Biochemist: The target is the twitching motility protein PilT from Bacteroidota, possibly a single domain of it: MNGRFLLDTNAVIGLLSGNAALLQLLKGAKWIGISVIVELEFLSFPQLSDSDAKLFAQFKSRVETISLDSTNEDLLQNIVRIRQKSKIKLPDAIIAATAMNENAALVSNDVSFNRIDHLNLLTF

The starting design is a 63-residue minibinder: MDEEDITEDFLLFLLAVNDRAIERLEERNGGGDEGDDSLIDDFEEAREIILEMLEELEEEEQQ

Folding the sequences together gives this model.
């Protein structure tokens, strides 16, 4: 594989919590990214402590956060296509389209992503 | 340039997070909670994997 991984929110949590299967999956990683949606979801947890927010900031500084930019017409078109074909929720469609546009495997245990054609989905 | 890639610095970050988690659980587990022992074992397994990844990265750089 090309060593490029995009993490969903639960994968970020797993990685920061010492999930061994996830670490094994990421052996040889050259690029790790998240969608800005993942940042929003993480920081929106109602019981998020200051230390959790600080930990996330340290994690974020070492990975790439992919913005949702209205001038990125390819990304927007792919989000719309995924939404129309898959009946998947908009945040998940954004995450999946981001992984595909970044030529990365999406790391997630959410089986709803299996419905998306051409998505390289890796479970842990 | 070189591999200031996220691989080594990222792995050192994960190792630090993992070690801090073990340290905090050991401080709390002075009372012997079985749930905490299982969590410590999980973090110790993760720690070994992170160390393996760091060793593999070093070997690749020497080749």
């Amino acid at each position: 594989m090309n060593g490029r991984f995009l993490l969903d929110t639960n994968a970020v949590i797993g990685l920061l919590s010492g999930n061994a299967a996830l670490l094994q999956l990421l052996k040889g990683a050259k690029w790790i990214g998240i969608s800005v949606i993942v940042e929003l979801e993480f920081l929106s947890f109602p019981q998020l402590s200051d230390s959790d927010a600080k930990l996330f900031a340290q994690f974020k500084s070492r990975v790439e956060t992919i913005s949702l930019d209205s001038t990125n017409e390819d990304l927007l078109q792919n989000i719309v296509r995924i939404r129309q074909k898959s009946k998947i929720k908009l945040p998940d469609a954004i995450i999946a389209a981001t992984a595909m546009n970044e030529n990365a495997a999406l790391v997630s245990n959410d089986v709803s992503f299996n419905r998306i054609d051409h998505l390289n989905l890796l479970t842990f | 340039m070189d591999e200031e890639d996220i691989t080594e610095d990222f792995l050192l970050f994960l190792l630090a997070v993992n070690d801090r988690a073990i340290e905090r659980l050991e401080e709390r587990n002075g009372g012997g909670d079985e749930g905490d022992d299982s969590l410590i074992d999980d973090f110790e397994e993760a720690r070994e994997i992170i160390l393996e990844m760091l060793e593999e990265l070093e070997e690749e750089e020497q080749q």

Structural biologist: Every structure and effect here is computed rather than measured, with each outcome drawn from a comparison of predicted interfaces.

Biochemist: What does F to S at position 43 of the binder do?

Structural biologist: The mutant ranks worse. F43, in the binder's second helix, rests against the target's S17 and G18, while serine makes no lasting contact. Glycine leaves the backbone exposed, and a broad ring probably covers it as a short polar group cannot. New contacts elsewhere don't compensate, so the starting design remains the running best.

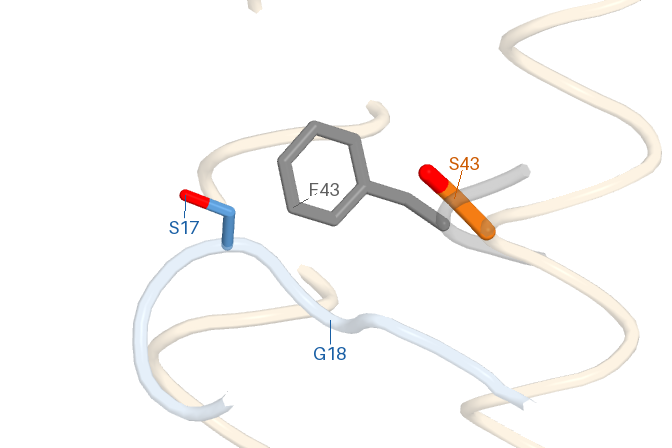
F to S at binder position 43 beside target S17 and G18, with the old side chain gray, the new one orange and target residues blue. Throughout, dashed lines are the polar contacts of just the one model drawn; the text counts only contacts that most of the models share.

Biochemist: How about F to L at position 10, with A to L at position 46?

Structural biologist: That pair is expected to hurt badly. F10, in the first helix, sits among the target's I32, F59, R62 and V63, and A46, in the second, meets target G18. The mutant has no reliable placement on the target. Leucine might underfill the first site or crowd the second.

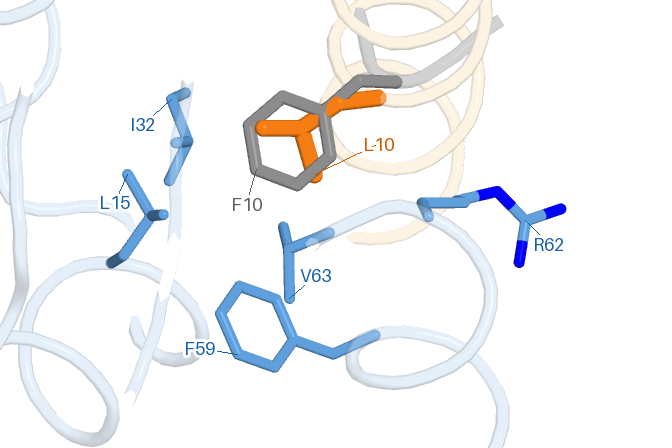
F to L at binder position 10, with target L15, I32, F59, R62 and V63.

Biochemist: And F to D at position 13, plus L to V at position 14?

Structural biologist: It ranks far worse, with no dependable bound structure. Binder F13 lies against the target's L16, L55, Q58, F59 and R62, and binder L14 against target L15. Burying a charge among those mostly oily surfaces is probably costly, though valine's shorter reach may also matter.

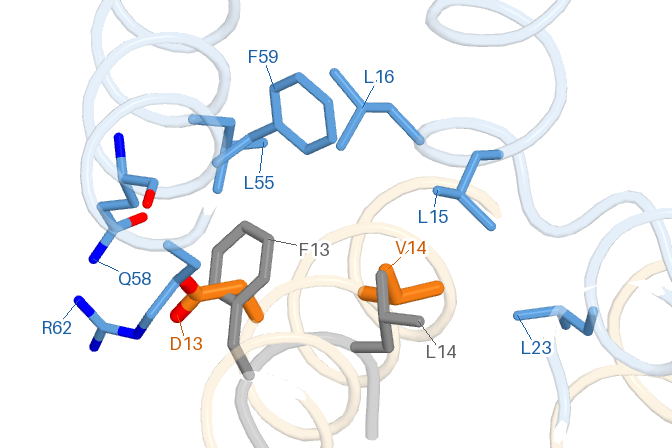
F to D at binder position 13 and L to V at 14, near target L15, L16, L55, F59 and R62.

Biochemist: What about A to L at position 46 and I to L at position 49?

Structural biologist: This also ranks far worse. Beforehand, binder A46 touches target G18, and binder I49 meets target A20, L23 and Q24; afterward, the docking is uncertain. Both mutants with leucine at 46 fare badly, suggesting little room there, although that mutation never appears alone.

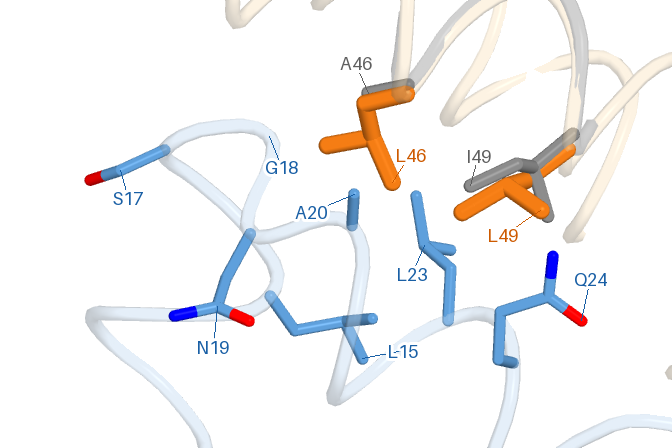
A to L at binder position 46 and I to L at 49, overlaid on the earlier pose near target G18, A20, L23 and Q24.

Biochemist: Suppose we take I to Y at position 6 and F to S at position 13.

Structural biologist: The combination is expected to hurt greatly, and yields no convincing complex. Binder I6 originally leans on I32, in a target strand. Tyrosine may fit poorly there, while serine removes the ring that covers the target's L16, L55 and F59. Either could be responsible.

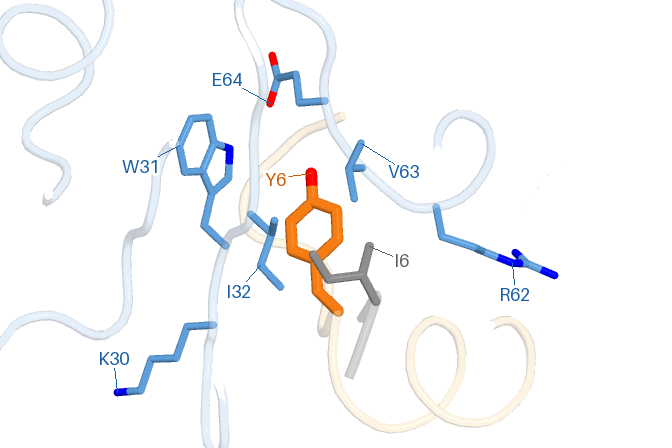
I to Y at binder position 6, near target K30, W31, I32 and V63.

Biochemist: What happens with V to S at position 17 and I to Q at position 49?

Structural biologist: The ranking is far worse, and the binder's position becomes unclear. Its V17 had covered target L55, and its I49 had touched target A20, L23 and Q24. Each helix trades a hydrophobic contact for a polar side chain, which plausibly makes shedding water less favorable.

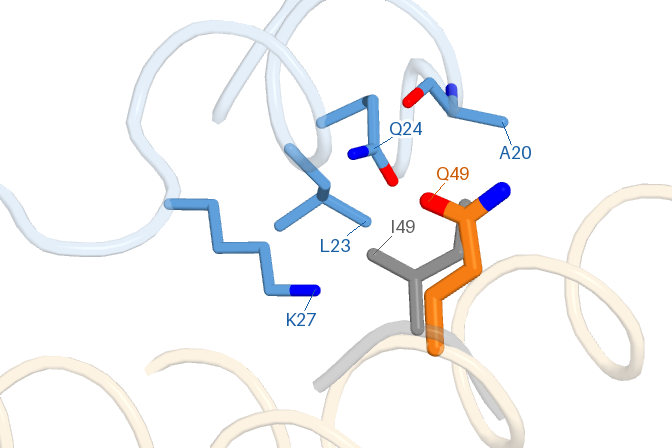
I to Q at binder position 49, with target A20, L23, Q24 and K27.

Biochemist: How does E to M at position 44 fare with L to I at position 54?

Structural biologist: It ranks better and becomes the running best, so both mutations carry forward. Neither second-helix position touches the target consistently, before or after, and binder I49 loses its contact with target Q24. The contacts don't explain the gain.

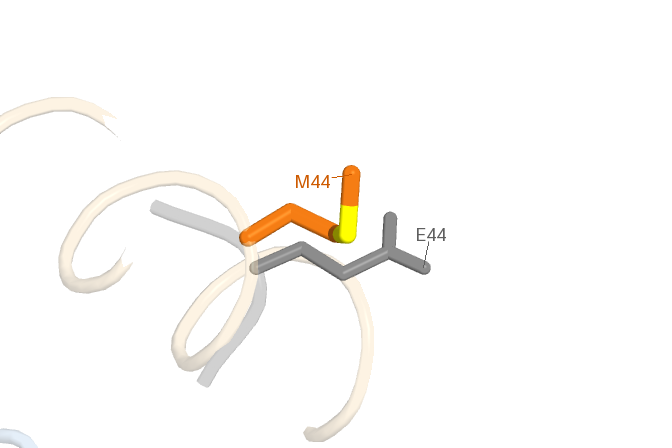
E to M at binder position 44, with no target residue close enough to draw.

Biochemist: From there, what of I to Q at position 6 and F to Y at position 10?

Structural biologist: They are expected to hurt severely. In the running best, I6 touches the target's A29, K30 and I32, with a backbone-to-backbone hydrogen bond to K30. The mutant has no trustworthy placement. Tyrosine may push a hydroxyl into the hydrophobic site around target I32, F59 and V63, but glutamine's share is unknown.

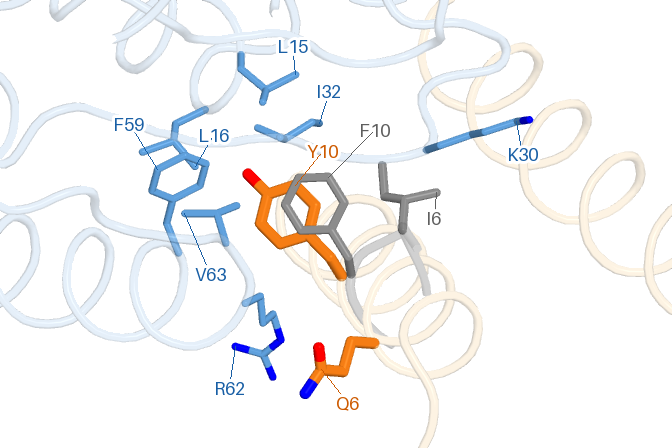
F to Y at binder position 10 and I to Q at 6, overlaid on the earlier pose near target K30, I32, F59 and V63.

Biochemist: And F to L at position 10, now with I to T at position 50?

Structural biologist: This ranks worse. Binder L10 keeps the ring's partners, target I32, F59, R62 and V63, so leucine can occupy that site. Binder T50, smaller and more polar than isoleucine, only grazes target L23, and binder I6 loses its hold on target A29 and I32 and its bond to K30. Poorer hydrophobic coverage may explain the drop.

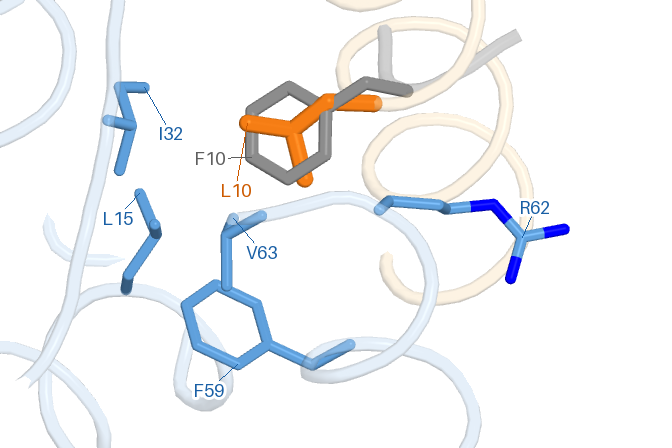
F to L at binder position 10, among target L15, I32, F59, R62 and V63.

Biochemist: What comes of D to E at position 9 with M to Y at position 53?

Structural biologist: A far worse ranking, without a credible docked arrangement. Binder D9 had formed a salt bridge with target R62, and binder M53 had lain along target K27. Glutamate keeps the charge but changes its reach, and tyrosine is bulkier and stiffer than methionine. Either might upset the fit.

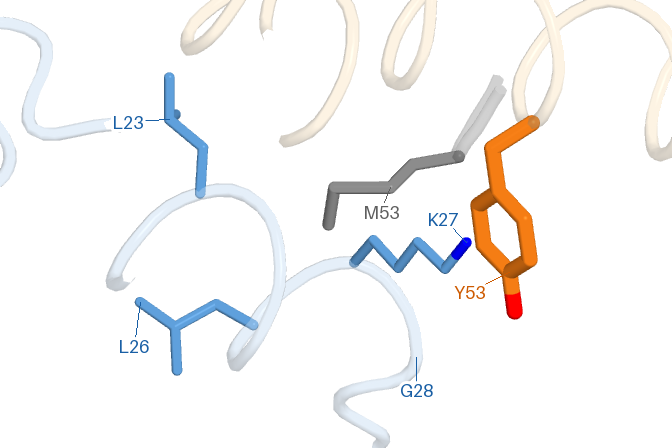
M to Y at binder position 53, near target L23, L26, K27 and G28.

Biochemist: What about D to N at position 42 alone?

Structural biologist: The ranking is essentially unchanged, and the running best stands. Both side chains, on the second helix, merely brush target G18, so the charge there seems to matter little.

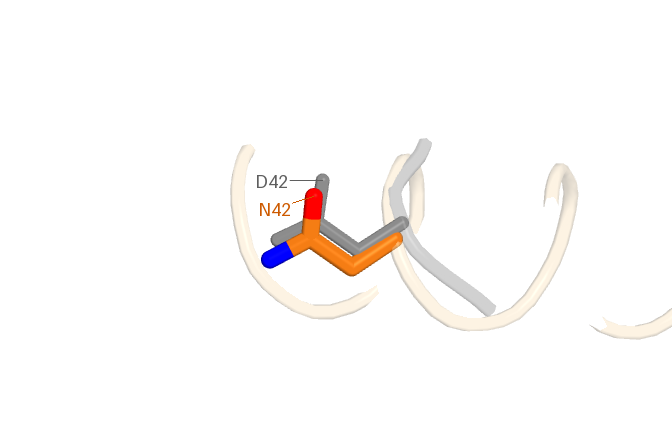
D to N at binder position 42, with no target residue near enough to show.

Biochemist: And D to L at position 42, together with E to D at position 52?

Structural biologist: That is expected to hurt. Binder position 42 still scarcely reaches target G18. Binder E52, however, had a salt bridge to target K27, which the shorter aspartate loses. That is the likelier cause, though leucine may contribute.

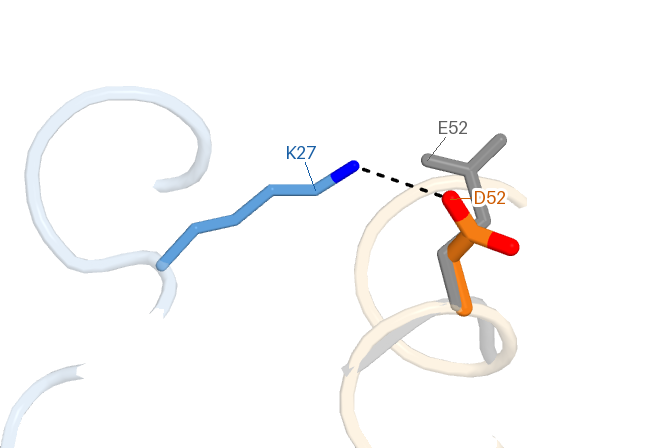
E to D at binder position 52, beside target K27.

Biochemist: How do I to R at position 6 and F to W at position 13 behave?

Structural biologist: Together they rank better, giving a new running best. Binder W13 keeps the contacts with target L16, L55, Q58, F59 and R62, and adds a hydrogen bond to Q58. Tryptophan offers a wider ring and a hydrogen-bond donor, which seems to suit this partly polar site. Binder R6 leaves target A29, K30 and I32 for V63, while binder E3, E4 and T7 gain contacts around target K30 and W31. The credit can't be divided.

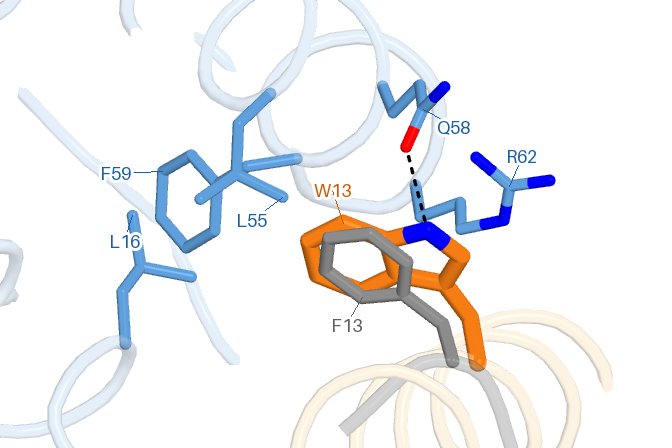
F to W at binder position 13, with target L16, L55, Q58, F59 and R62.

Biochemist: What about E to W at position 4 and L to Q at position 14?

Structural biologist: The mutant ranks far worse. Binder W4 touches target K30 as glutamate did. Binder Q14 still meets target L15 and even hydrogen-bonds to its backbone, but binder E3 and T7 lose contacts around target K30 and W31. Perhaps the new bond cannot repay burying a polar group, or the tryptophan disturbs the start of the helix.

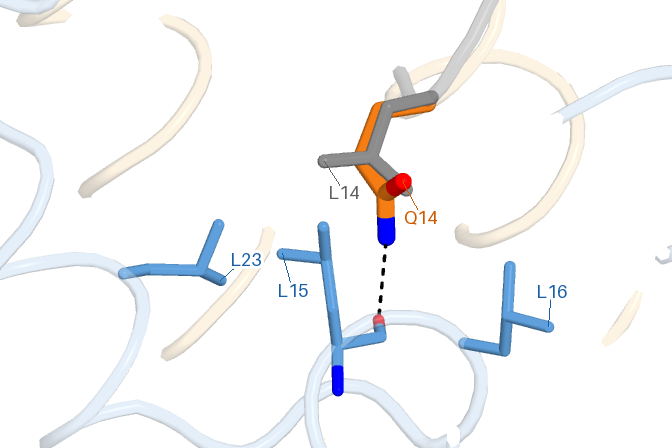
L to Q at binder position 14, near target L15, L16 and L23.

Biochemist: And L to Q at position 57?

Structural biologist: It ranks about the same and isn't kept. Binder L57 only skims the target's A29 and K30, and glutamine has no persistent contact. Binder E3, E4 and T7 also lose some packing around target K30 and W31, suggesting those contacts are worth little.

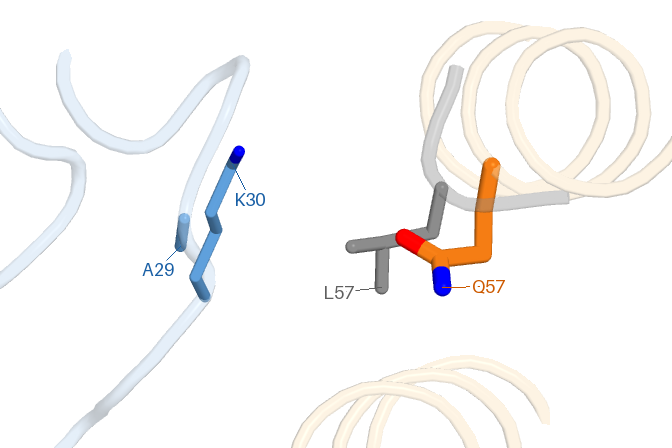
L to Q at binder position 57, near target A29 and K30.

Biochemist: What does T to M at position 7 do?

Structural biologist: It is expected to help, and joins the running best. Binder T7 touched target A29 and K30 and hydrogen-bonded to the backbone of K30 and W31. Methionine gives up those bonds but lies across A29, K30, W31 and I32. Its long, flexible, nonpolar side chain apparently suits this loop and strand, even though binder E3 loses a salt bridge to target R4.

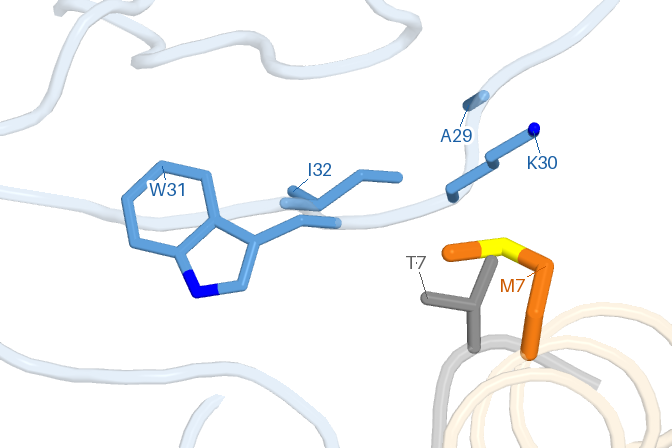
T to M at binder position 7, against target A29, K30, W31 and I32.

Biochemist: How about N to F at position 18 with F to L at position 43?

Structural biologist: The ranking hardly moves, so neither is retained. Binder F18 settles onto target G18, which asparagine barely reached, while binder L43 largely withdraws from target S17 and G18. One ring may be compensating for the other.

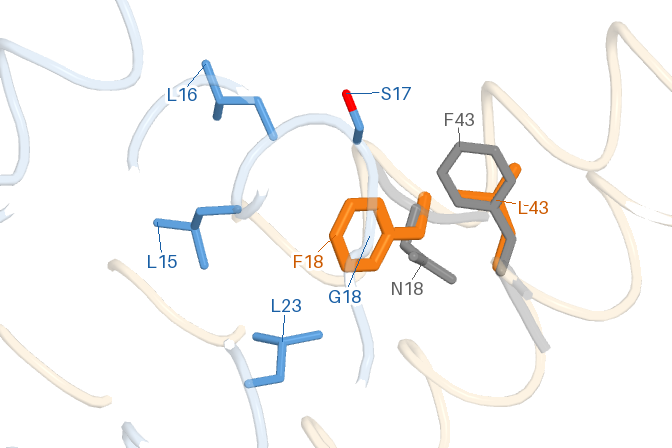
N to F at binder position 18 and F to L at 43, around target L16, S17 and G18.

Biochemist: And E to V at position 3 with M to K at position 53?

Structural biologist: These are expected to hurt a great deal. Binder V3 keeps the contact with target K30. Binder K53 loses methionine's contact with target L26 and places a positive charge beside target K27, a plausible penalty, though valine isn't ruled out. New salt bridges, from binder R6 to target E64 and binder E56 to target K27, don't offset the loss.

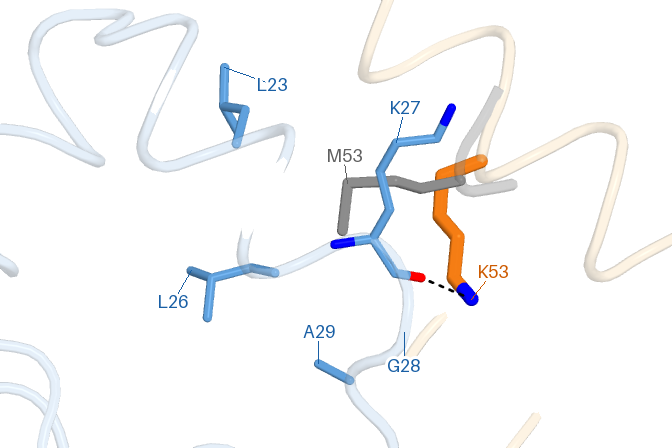
M to K at binder position 53, near target L23, L26 and K27.

Biochemist: Which design comes out best overall?

Structural biologist: The one combining I to R at position 6, T to M at 7, F to W at 13, E to M at 44 and L to I at 54. It ranks far better than the start, and its interface is predicted with confidence: MDEEDRMEDFLLWLLAVNDRAIERLEERNGGGDEGDDSLIDDFMEAREIILEMIEELEEEEQQ

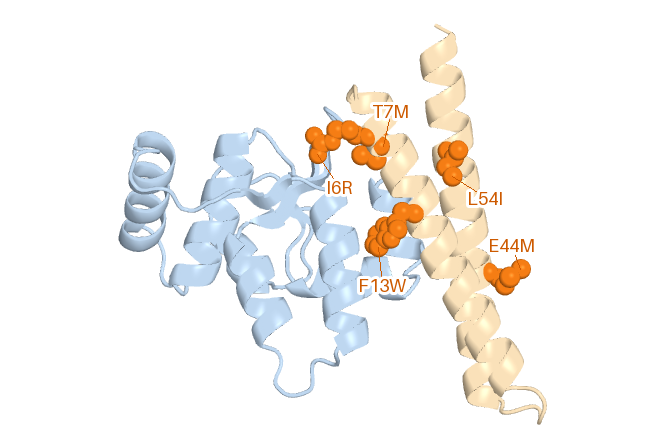
The final complex, with the target pale blue, the binder pale orange and side chains that differ from the start as orange spheres.

Biochemist: So what does this target want from a binder?

Structural biologist: The predictions favor broad hydrophobic coverage from both helices. On the first, that means M7 across target A29 to I32, F10 among target I32, F59 and V63, and W13 over target L16, L55 and F59 with a hydrogen bond to Q58. Binder L14 and V17 add nonpolar contacts with target L15 and L55.

On the second, they favor a ring at 43 over target S17 and G18, probably a small residue at 46, isoleucines at 49 and 50 against target L23, and methionine at 53 beside target L26 and K27. Binder D9 and E52 supply salt bridges to target R62 and K27.

They disfavor polar or charged replacements at the hydrophobic positions, bulk at 46 and a shorter acid at 52, although most of that evidence comes from paired mutations. Extra hydrogen bonds or salt bridges are not expected to make up reliably for lost hydrophobic packing.